Minibinder design against a thioredoxin family protein

The target was a thioredoxin family protein from Burkholderiales genera incertae sedis.

Target sequence: MLAHGGARSAGLPVSYRAIVVQPTGLPTHAEFDLRPAIDQARREKKSLYVYLGADDCPYCRRYEAFLAQNAGELLPHFAGYLIVDLRSSLKISSKALIIRTNLGALPYAEFQRTIGDERARLLVYPSVWLLDTEVKPLMQMPAGTGTFQTVPEQLEILNLVQ

Starting binder: VSDKDVWKKFSPEEKEELFRIVKDFFGPEYGVNEEELLEFFKVLEGQGLLKKFRRDLRRGRKISKTALRILRAFYEEYLATR

Here is the predicted structure of the unmutated complex.
């Protein structure tokens, strides 16, 4: 039953119909394989909206709640994206987190460099990456807890591909 | 090696116009100069904002204040971590 405040499941709201990706290789590594989503995005001629969230992460729950509360306004603007929900955990170190694409498997810091963070951004939850199907970056959501969680900001970010 | 040199695709006129727009929006307290903005644009994550700005400039469209606020937040993060 429900809840009172609260019982909010980890991950993107169901209405977004995200492709959920669980990590493999635990406990030694946590590998998130983007290849099936990349292949599907190519078939559907969409960009990728990749969400990296963690199970015990209050900031993730707040961002997910913002998306749920504003789904009516936001969902139409996701139409050009295949939405991918990477289910991480606060217990996974950045050194163990691996992102696999059609270009190979990279530790988190190296992956960040390939998508434009040449300064090797620290692992931060939640993270959102907007990528094309060649895994070239359109944008990462700026770091910071609770920033850019307004409808106008999300619409501006989502419309970068337009 | 990255294929993310969107800034190199700007013409000199487009670069000058974007610098003017950014300096006006950020305000004098940021002390922005062209050399520092150039370094920032080389490391700006995603490059999607630069692609959008270039598209807007080429089409004669006004650059969004929301997009400029997003750029400023990235710049503040850049200053904090450089």
């Amino acid at each position: 039953m429900l809840a009172h405040g609260g019982a909010r499941s980890a991950g993107l709201p169901v209405s977004y119909r995200a492709i959920v990706v669980q990590p493999t290789g635990l406990p030694t590594h946590a590998e998130f394989d983007l290849r099936p989503a990349i292949d599907q995005a190519r078939r559907e001629k969409k960009s990728l909206y990749v969400y990296l969230g963690a199970d015990d992460c209050p900031y993730c729950r707040r961002y997910e709640a913002f998306l749920a509360q504003n789904a009516g306004e936001l969902l139409p603007h996701f139409a050009g994206y295949l939405i991918v929900d990477l289910r991480s955990s606060l217990k996974i170190s950045s050194k163990a987190l691996i992102i696999r694409t059609n270009l190979g498997a990279l530790p988190y810091a190296e992956f960040q460099r390939t998508i434009g963070d040449e300064r090797a951004r620290l692992l931060v939850y939640p993270s959102v990456w907007l990528l094309d199907t060649e895994v070239k970056p359109l944008m990462q959501m700026p770091a910071g807890t609770g920033t850019f969680q307004t409808v106008p900001e999300q619409l501006e970010i989502l419309n970068l591909v337009q | 090696v990255s294929d993310k040199d969107v800034w190199k695709k700007f013409s000199p006129e487009e670069k000058e116009e974007l610098f003017r727009i950014v300096k006006d929006f950020f305000g004098p307290e940021y002390g922005v100069n062209e050399e520092e903005l150039l370094e920032f644009f080389k490391v700006l994550e995603g490059q999607g904002l630069l692609k959008k700005f270039r598209r807007d400039l080429r089409r004669g469209r006004k650059i969004s204040k929301t997009a400029l606020r997003i750029l400023r937040a990235f710049y503040e993060e850049y200053l904090a971590t450089r």

All structures and binding outcomes here were computed, and none was measured by experiment.

Round 1. Mutating the binder's glutamate 45 to proline and glycine 46 to isoleucine made binding more likely, by the model, and gave a new running best. Loop residue Glu45 had sat near the target's Asp117, a like charge, whereas Pro45 rested against target Gly116 and Gln140. Ile46 only grazed target Met139. Relief of charge repulsion probably helped, though the mutations were not tested separately.

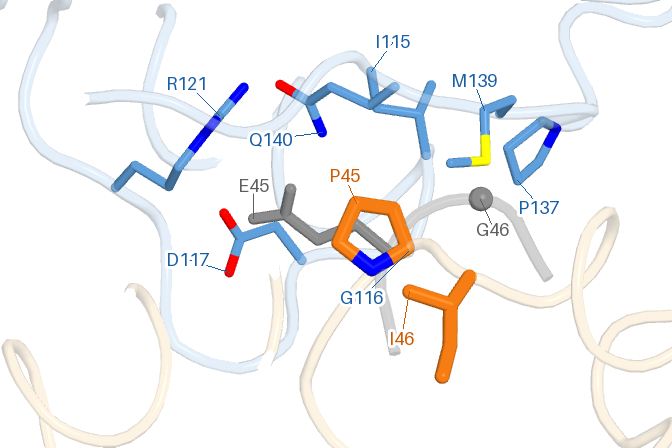
Glutamate 45 to proline and glycine 46 to isoleucine, with old side chains gray, new ones orange, and target residues including Asp117, Met139 and Gln140 blue. In every panel, a dashed line is a polar contact in that particular model; only those that persist from model to model count as bonds in the text.

Round 2. Serine 2 to arginine, alanine 67 to valine, glutamate 76 to leucine and glutamate 77 to glutamine left the binder less likely to bind in the model, and were dropped. No reliable complex emerged, so the cause was unclear. In helix 5, Ala67 had touched target Glu156, and Glu77 had made a salt bridge to target Arg121 that neutral glutamine cannot form.

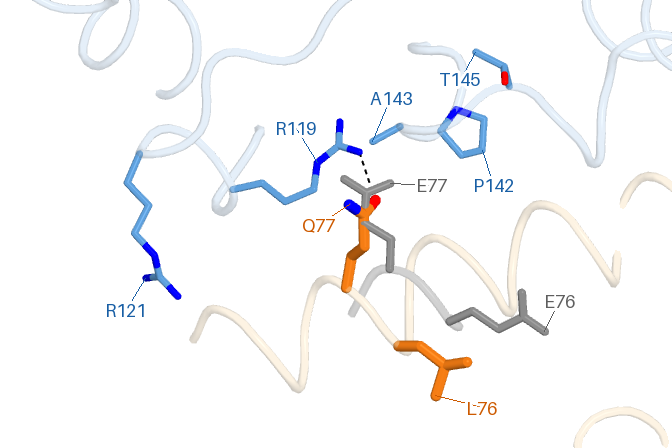
Glutamate 77 to glutamine and glutamate 76 to leucine, with target Arg119, Arg121 and Ala143.

Round 3. With glutamine 47 to valine, phenylalanine 74 to asparagine and glutamate 77 to aspartate, the model judged binding more likely, and this became the running best. Val47, in helix 4, gained a backbone hydrogen bond to the target's strand residue Leu138, and Pro45 reached target Pro137. Asn74 kept only Pro142 of phenylalanine's target partners, while Asp77 lost the salt bridge but no longer crowded the target's acidic Asp117. The new backbone pairing may have outweighed the losses.

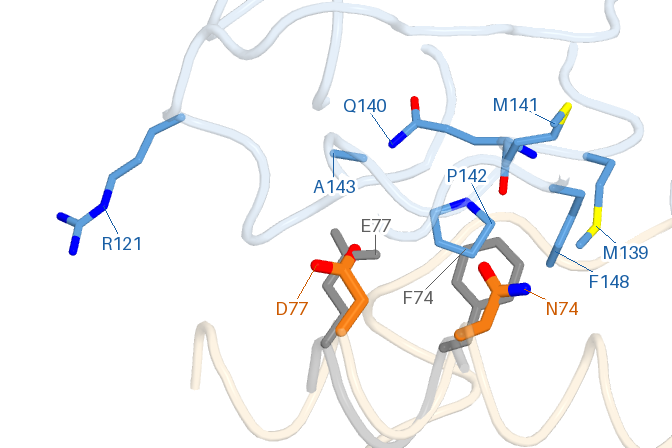
Glutamate 77 to aspartate and phenylalanine 74 to asparagine, with target Arg121, Met139, Pro142 and Ala143.

Round 4. Valine 43 to asparagine, leucine 44 to glycine, valine 47 to alanine and tyrosine 78 to phenylalanine lowered the predicted likelihood of binding and were not kept. Ala47 preserved the bond to target Leu138, and Phe78 gained contact with target Arg119. However, Asn43 lacked valine's backbone bond to target Glu118, and Pro45 came away from target Gly116 and Pro137. A flexible glycine beside it may have loosened the loop.

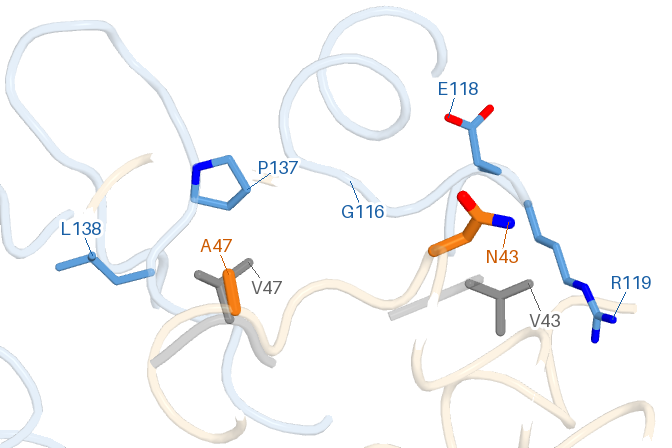
Valine 43 to asparagine and valine 47 to alanine, with target Glu118, Arg119 and Leu138.

Round 5. Glutamate 17 to lysine, valine 43 to threonine, leucine 44 to asparagine and arginine 59 to lysine produced a new running best, more likely to bind by the model. Positions 17 and 59 had no lasting target contact, Asn44 merely brushed the target, and Thr43 gave up the bond to target Glu118. Apart from the binder's Ile70 reaching target Pro142, the contacts offered little explanation.

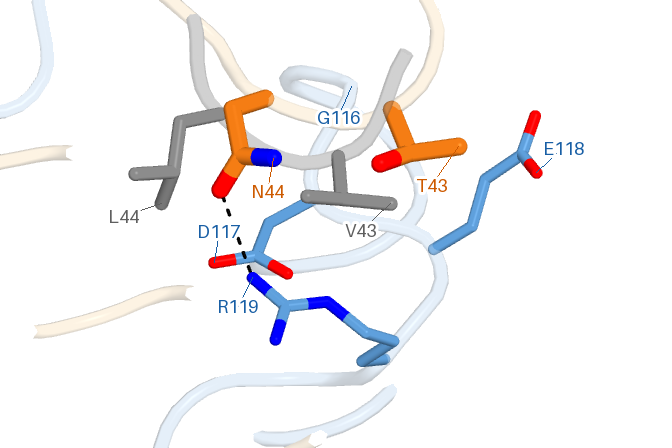
Valine 43 to threonine and leucine 44 to asparagine, beside target Gly116 through Arg119.

Round 6. After isoleucine 70 to valine, asparagine 74 to phenylalanine and aspartate 77 to phenylalanine, binding was much less likely by the model, and the running best stood. The variant could not be placed reliably. In the running best, Ile70 lay against target Pro142, Glu153, Glu156 and Ile157, and Asp77 now bridged to target Arg121 and hydrogen-bonded to the Ala143 backbone. Phenylalanine's side chain can make neither polar interaction, a plausible part of the cost.

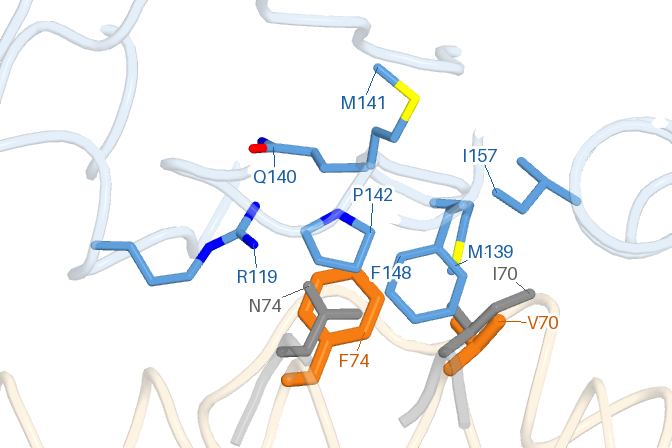
Isoleucine 70 to valine and asparagine 74 to phenylalanine, with target Met139, Pro142 and Ile157.

Round 7. Lysine 52 to histidine with alanine 67 to isoleucine made the binder far less likely to bind in the model, and both were discarded. His52, in helix 4, still touched target Leu160 but lost the salt bridge to Glu156, and Ile67 moved from target Glu156 to Met139. The binder shifted, breaking the backbone bonds from Pro45 and Val47 to target Gln140 and Leu138. Lost charge, added bulk or both could have displaced it.

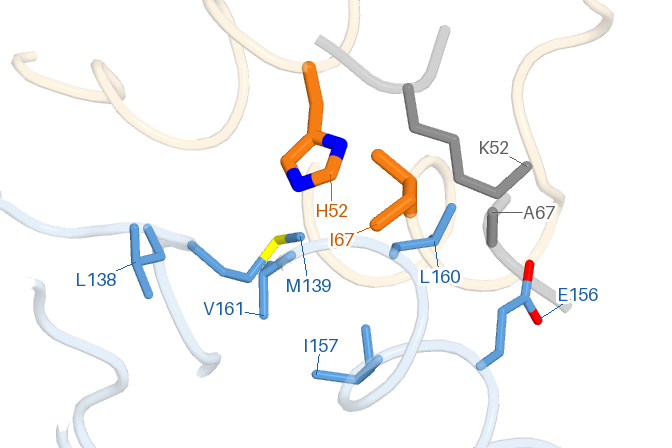
Lysine 52 to histidine and alanine 67 to isoleucine, with target Met139, Glu156 and Leu160.

Round 8. The model rated isoleucine 46 to valine, tyrosine 78 to glutamate and arginine 82 to tyrosine much less likely to bind, so the running best was unchanged. Ile46 had settled against target Met139, which the shorter valine only skimmed. Glu78 lost tyrosine's packing and backbone bond with target Arg119 despite its complementary charge, and Tyr82 made no lasting contact. Val47 also let go of target Leu138. Side-chain fit seemed to matter more here than charge.

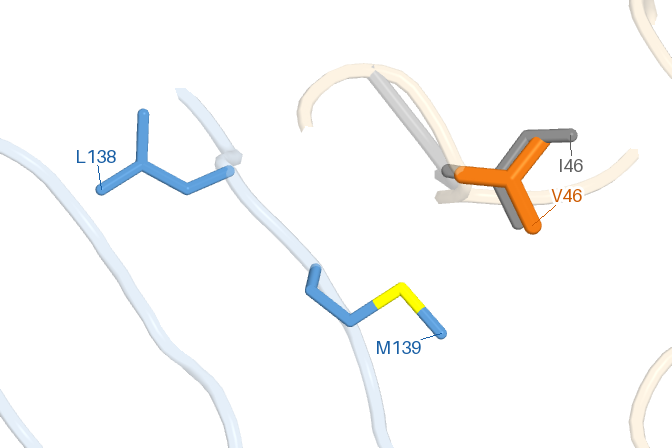
Isoleucine 46 to valine, next to target Leu138 and Met139.

Round 9. Isoleucine 70 to valine, aspartate 77 to histidine, tyrosine 78 to histidine and arginine 82 to glutamate were predicted to make binding far less likely, and were set aside. Val70 traded isoleucine's broad footprint for target Phe148. His77 lost the bridge to target Arg121, neither His78 nor Glu82 held target Arg119, and the bond from Val47 to target Leu138 broke. Helix 5 had apparently lost much of its grip.

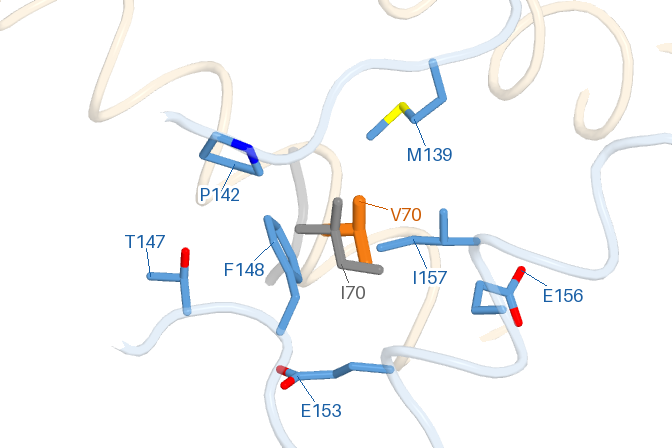
Isoleucine 70 to valine, with target Pro142, Phe148, Glu156 and Ile157.

Round 10. Leucine 49 to serine, isoleucine 70 to leucine and alanine 73 to tyrosine gave a design much less likely to bind, by the model, and it was not pursued. Its position on the target was uncertain. Leu49 in helix 4 had covered target Met139 and Leu160, and Ala73 had sat against target Pro142. Serine may have left that hydrophobic patch bare, or the new shapes at 70 and 73 may have fitted poorly.

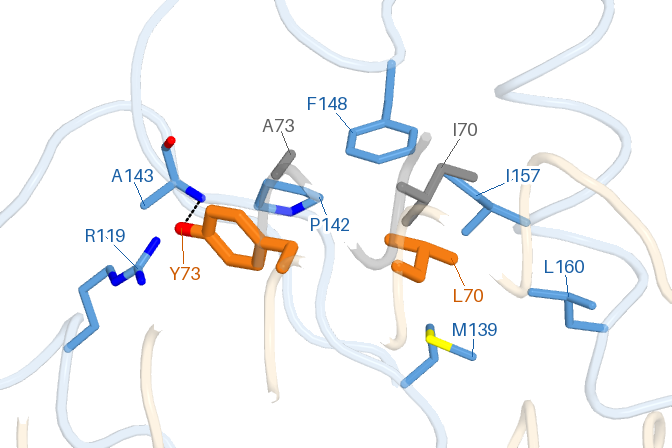
Isoleucine 70 to leucine and alanine 73 to tyrosine, with target Met139, Pro142 and Ile157.

Round 11. With alanine 67 to arginine, arginine 69 to tyrosine and aspartate 77 to phenylalanine, the modelled chance of binding fell sharply, and the running best remained. No dependable pose was found. The mutations removed the helix 5 charges that had paired with target Glu153 (Arg69) and Arg121 (Asp77), which probably contributed. Arginine at 67 may also have been too bulky, despite the target's acidic Glu156 nearby.

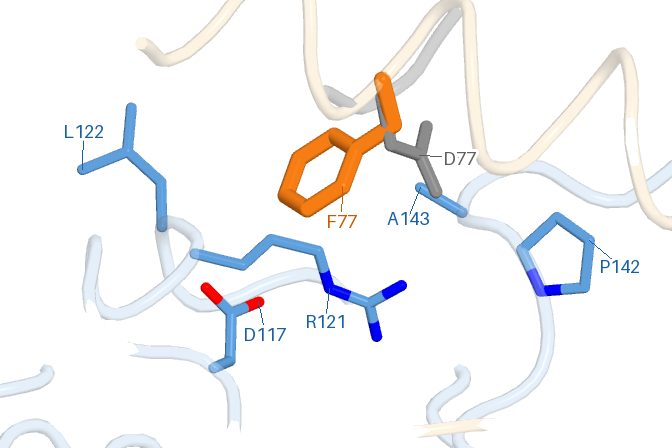
Aspartate 77 to phenylalanine, laid onto the earlier design's pose, with target Arg121, Pro142 and Ala143.

Round 12. Threonine 43 to valine, valine 47 to methionine, serine 64 to glycine and asparagine 74 to aspartate were far less likely to yield binding, by the model, and none was retained. Without a trustworthy complex, the reason stayed open. Glycine removed the loop hydroxyl that had bonded to target Glu156, methionine added length beside target Leu138, and aspartate put a charge by the nonpolar target Pro142.

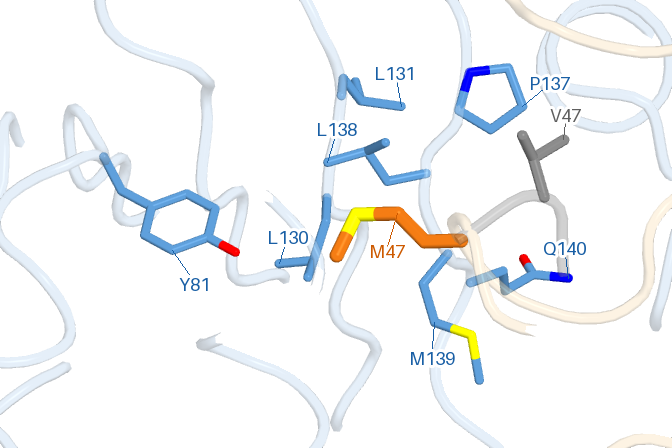
Valine 47 to methionine, laid onto the earlier design's pose, with target Pro137, Leu138 and Met139.

Round 13. Alanine 67 to proline, arginine 69 to lysine and leucine 79 to histidine left binding much less likely in the model and were rejected. Lys69 kept the salt bridge to target Glu153, Pro67 still touched target Glu156, and His79 lost only a glancing contact. Yet the binder's Lys52 lost its bridge to Glu156, and Ile70 drew away from the same residue. Proline, which lacks a backbone NH, may have distorted helix 5.

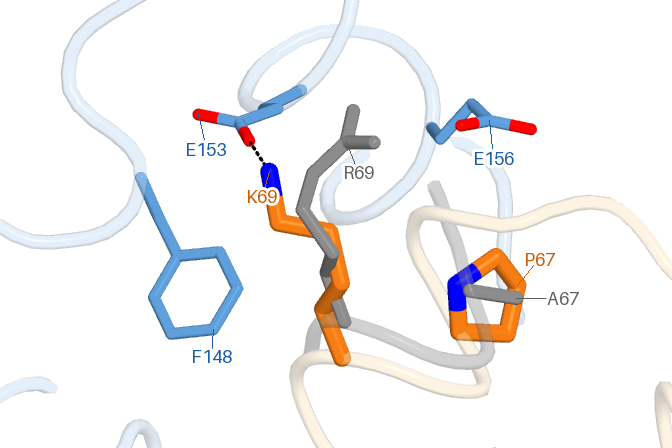
Arginine 69 to lysine and alanine 67 to proline, with target Phe148, Glu153 and Glu156.

Round 14. The model found asparagine 44 to serine, glycine 48 to valine and lysine 52 to arginine far less likely to bind, and the running best held. Ser44 bonded to target Arg119, and Arg52 preserved the bridge to target Glu156. Val48 met target Leu138, Leu160 and Val161, but the backbone bonds from positions 45, 47 and 48 to the target strand vanished. A side chain at 48 probably prevented the close approach that glycine allowed.

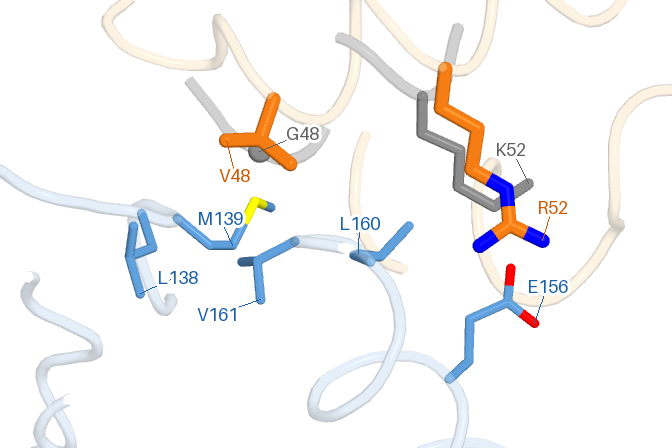
Glycine 48 to valine and lysine 52 to arginine, with target Leu138, Glu156 and Leu160.

Round 15. Aspartate 3 to asparagine, lysine 42 to glutamate and threonine 43 to serine made the design more likely to bind, by the model, and it became the running best. Asn3 made no lasting contact and Glu42 only grazed target Glu118, but Ser43 restored the backbone bond to Glu118. Asn44 gained one to target Gly116, while Asp77 and Tyr78 engaged target Arg121 and Arg119 more fully. Better seating of the loop may explain the gain.

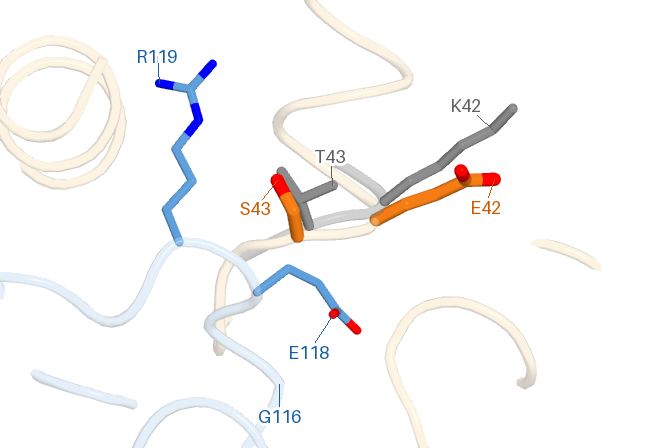
Threonine 43 to serine and lysine 42 to glutamate, with target Gly116, Glu118 and Arg119.

Round 16. Following glutamate 39 to tyrosine, proline 45 to lysine and leucine 49 to methionine, predicted binding was much less likely, and the mutations were dropped. Tyr39 in helix 3 had no lasting contact, and Met49 kept leucine's partners. Pro45 had nestled among target Ile115, Asp117, Pro137 and Gln140, which lysine only brushed, and the backbone bonds from positions 43 to 45 were lost. Proline's compact, rigid ring had probably organized the loop.

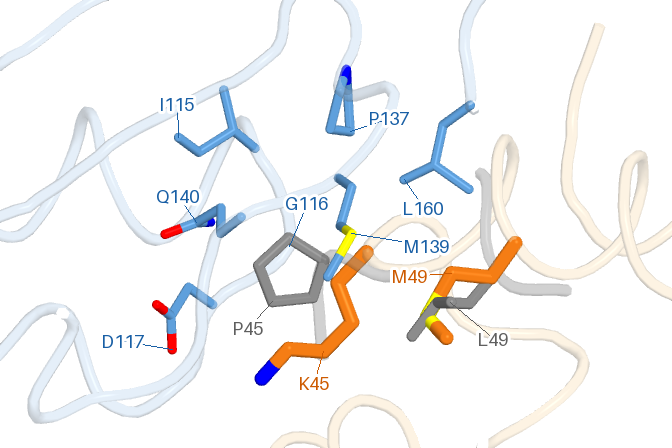
Proline 45 to lysine and leucine 49 to methionine, with target Asp117, Met139, Gln140 and Leu160.

Round 17. Serine 43 to proline and tyrosine 78 to arginine made binding far less likely by the model, leaving the running best in place. The complex could not be modelled with confidence. Proline may have disturbed the backbone pairing with target Glu118, and arginine put a like charge where tyrosine had lain against target Arg119 and hydrogen-bonded to it.

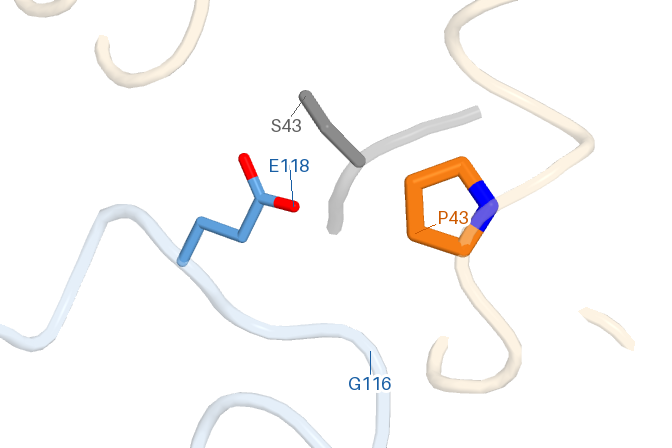
Serine 43 to proline, beside target Gly116 and Glu118.

Round 18. Glutamate 39 to tryptophan, serine 43 to lysine, proline 45 to tyrosine and threonine 81 to tryptophan were much less likely to bind in the model, and were not adopted. Trp39 had no steady partner, while Trp81 added target Leu122. Tyr45 held only target Gln140, and positions 43 and 44 lost their backbone bonds. Hydrogen bonds from Asn74 and Tyr78 to target Gln140 and Arg119 also disappeared, suggesting that the added bulk unseated both loop and helix.

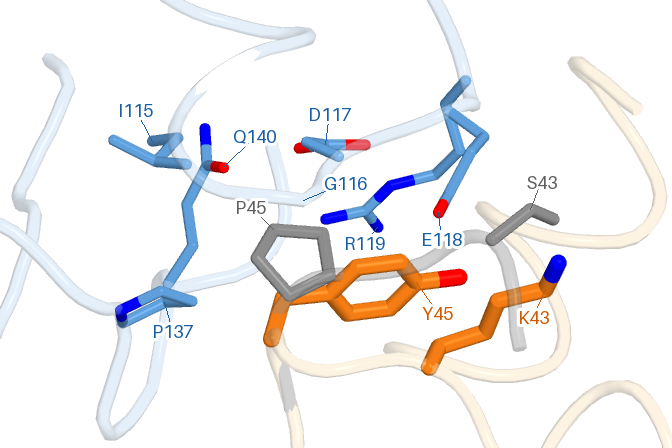
Proline 45 to tyrosine and serine 43 to lysine, with target Gly116, Glu118, Pro137 and Gln140.

The best design overall came from round 15 and carried forward the mutations of rounds 1, 3 and 5. By the model, it was far more likely to bind than the starting design, and its interface was predicted with confidence.

Final binder: VSNKDVWKKFSPEEKEKLFRIVKDFFGPEYGVNEEELLEFFESNPIVGLLKKFRRDLRKGRKISKTALRILRANYEDYLATR

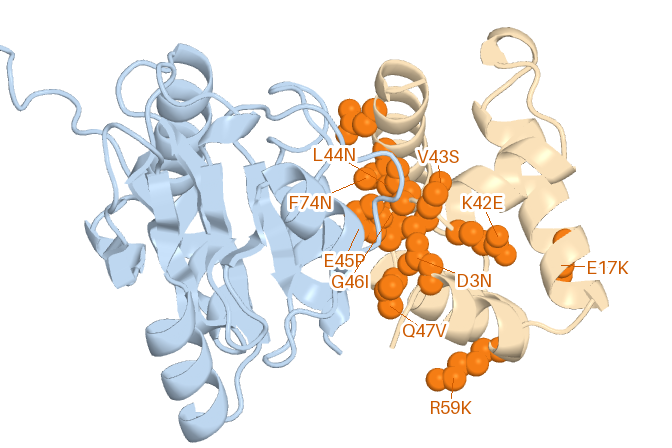
The final complex, with the target pale blue, the binder pale orange, and side chains that differ from the start as orange spheres.

Since mutations always came in groups, preferences at single positions remained inferences. The predictions favored a binder whose residues 43 to 48 made backbone hydrogen bonds to the target's Gly116, Glu118, Leu138 and Gln140. This stretch did best with a small serine at 43, asparagine at 44, a rigid proline at 45, valine at 47 and glycine at 48. Hydrophobic Ile46 and Leu49 covered target Met139, and Ile70 lay against target Pro142 and Ile157, flanked by small alanines at 67 and 73.

Around this core, the model favored positive binder residues at 52 and 69 facing target Glu156 and Glu153, asparagine at 74 bonding to the target's Gln140 backbone, aspartate at 77 for target Arg121, and tyrosine at 78 along target Arg119. It disfavored designs with an acid or a long side chain at 45, added bulk at 48, 67 or 73, a replacement for Ile70, or no acid at 77. New side-chain contacts generally did not make up for losing the backbone pairing with the target's strand.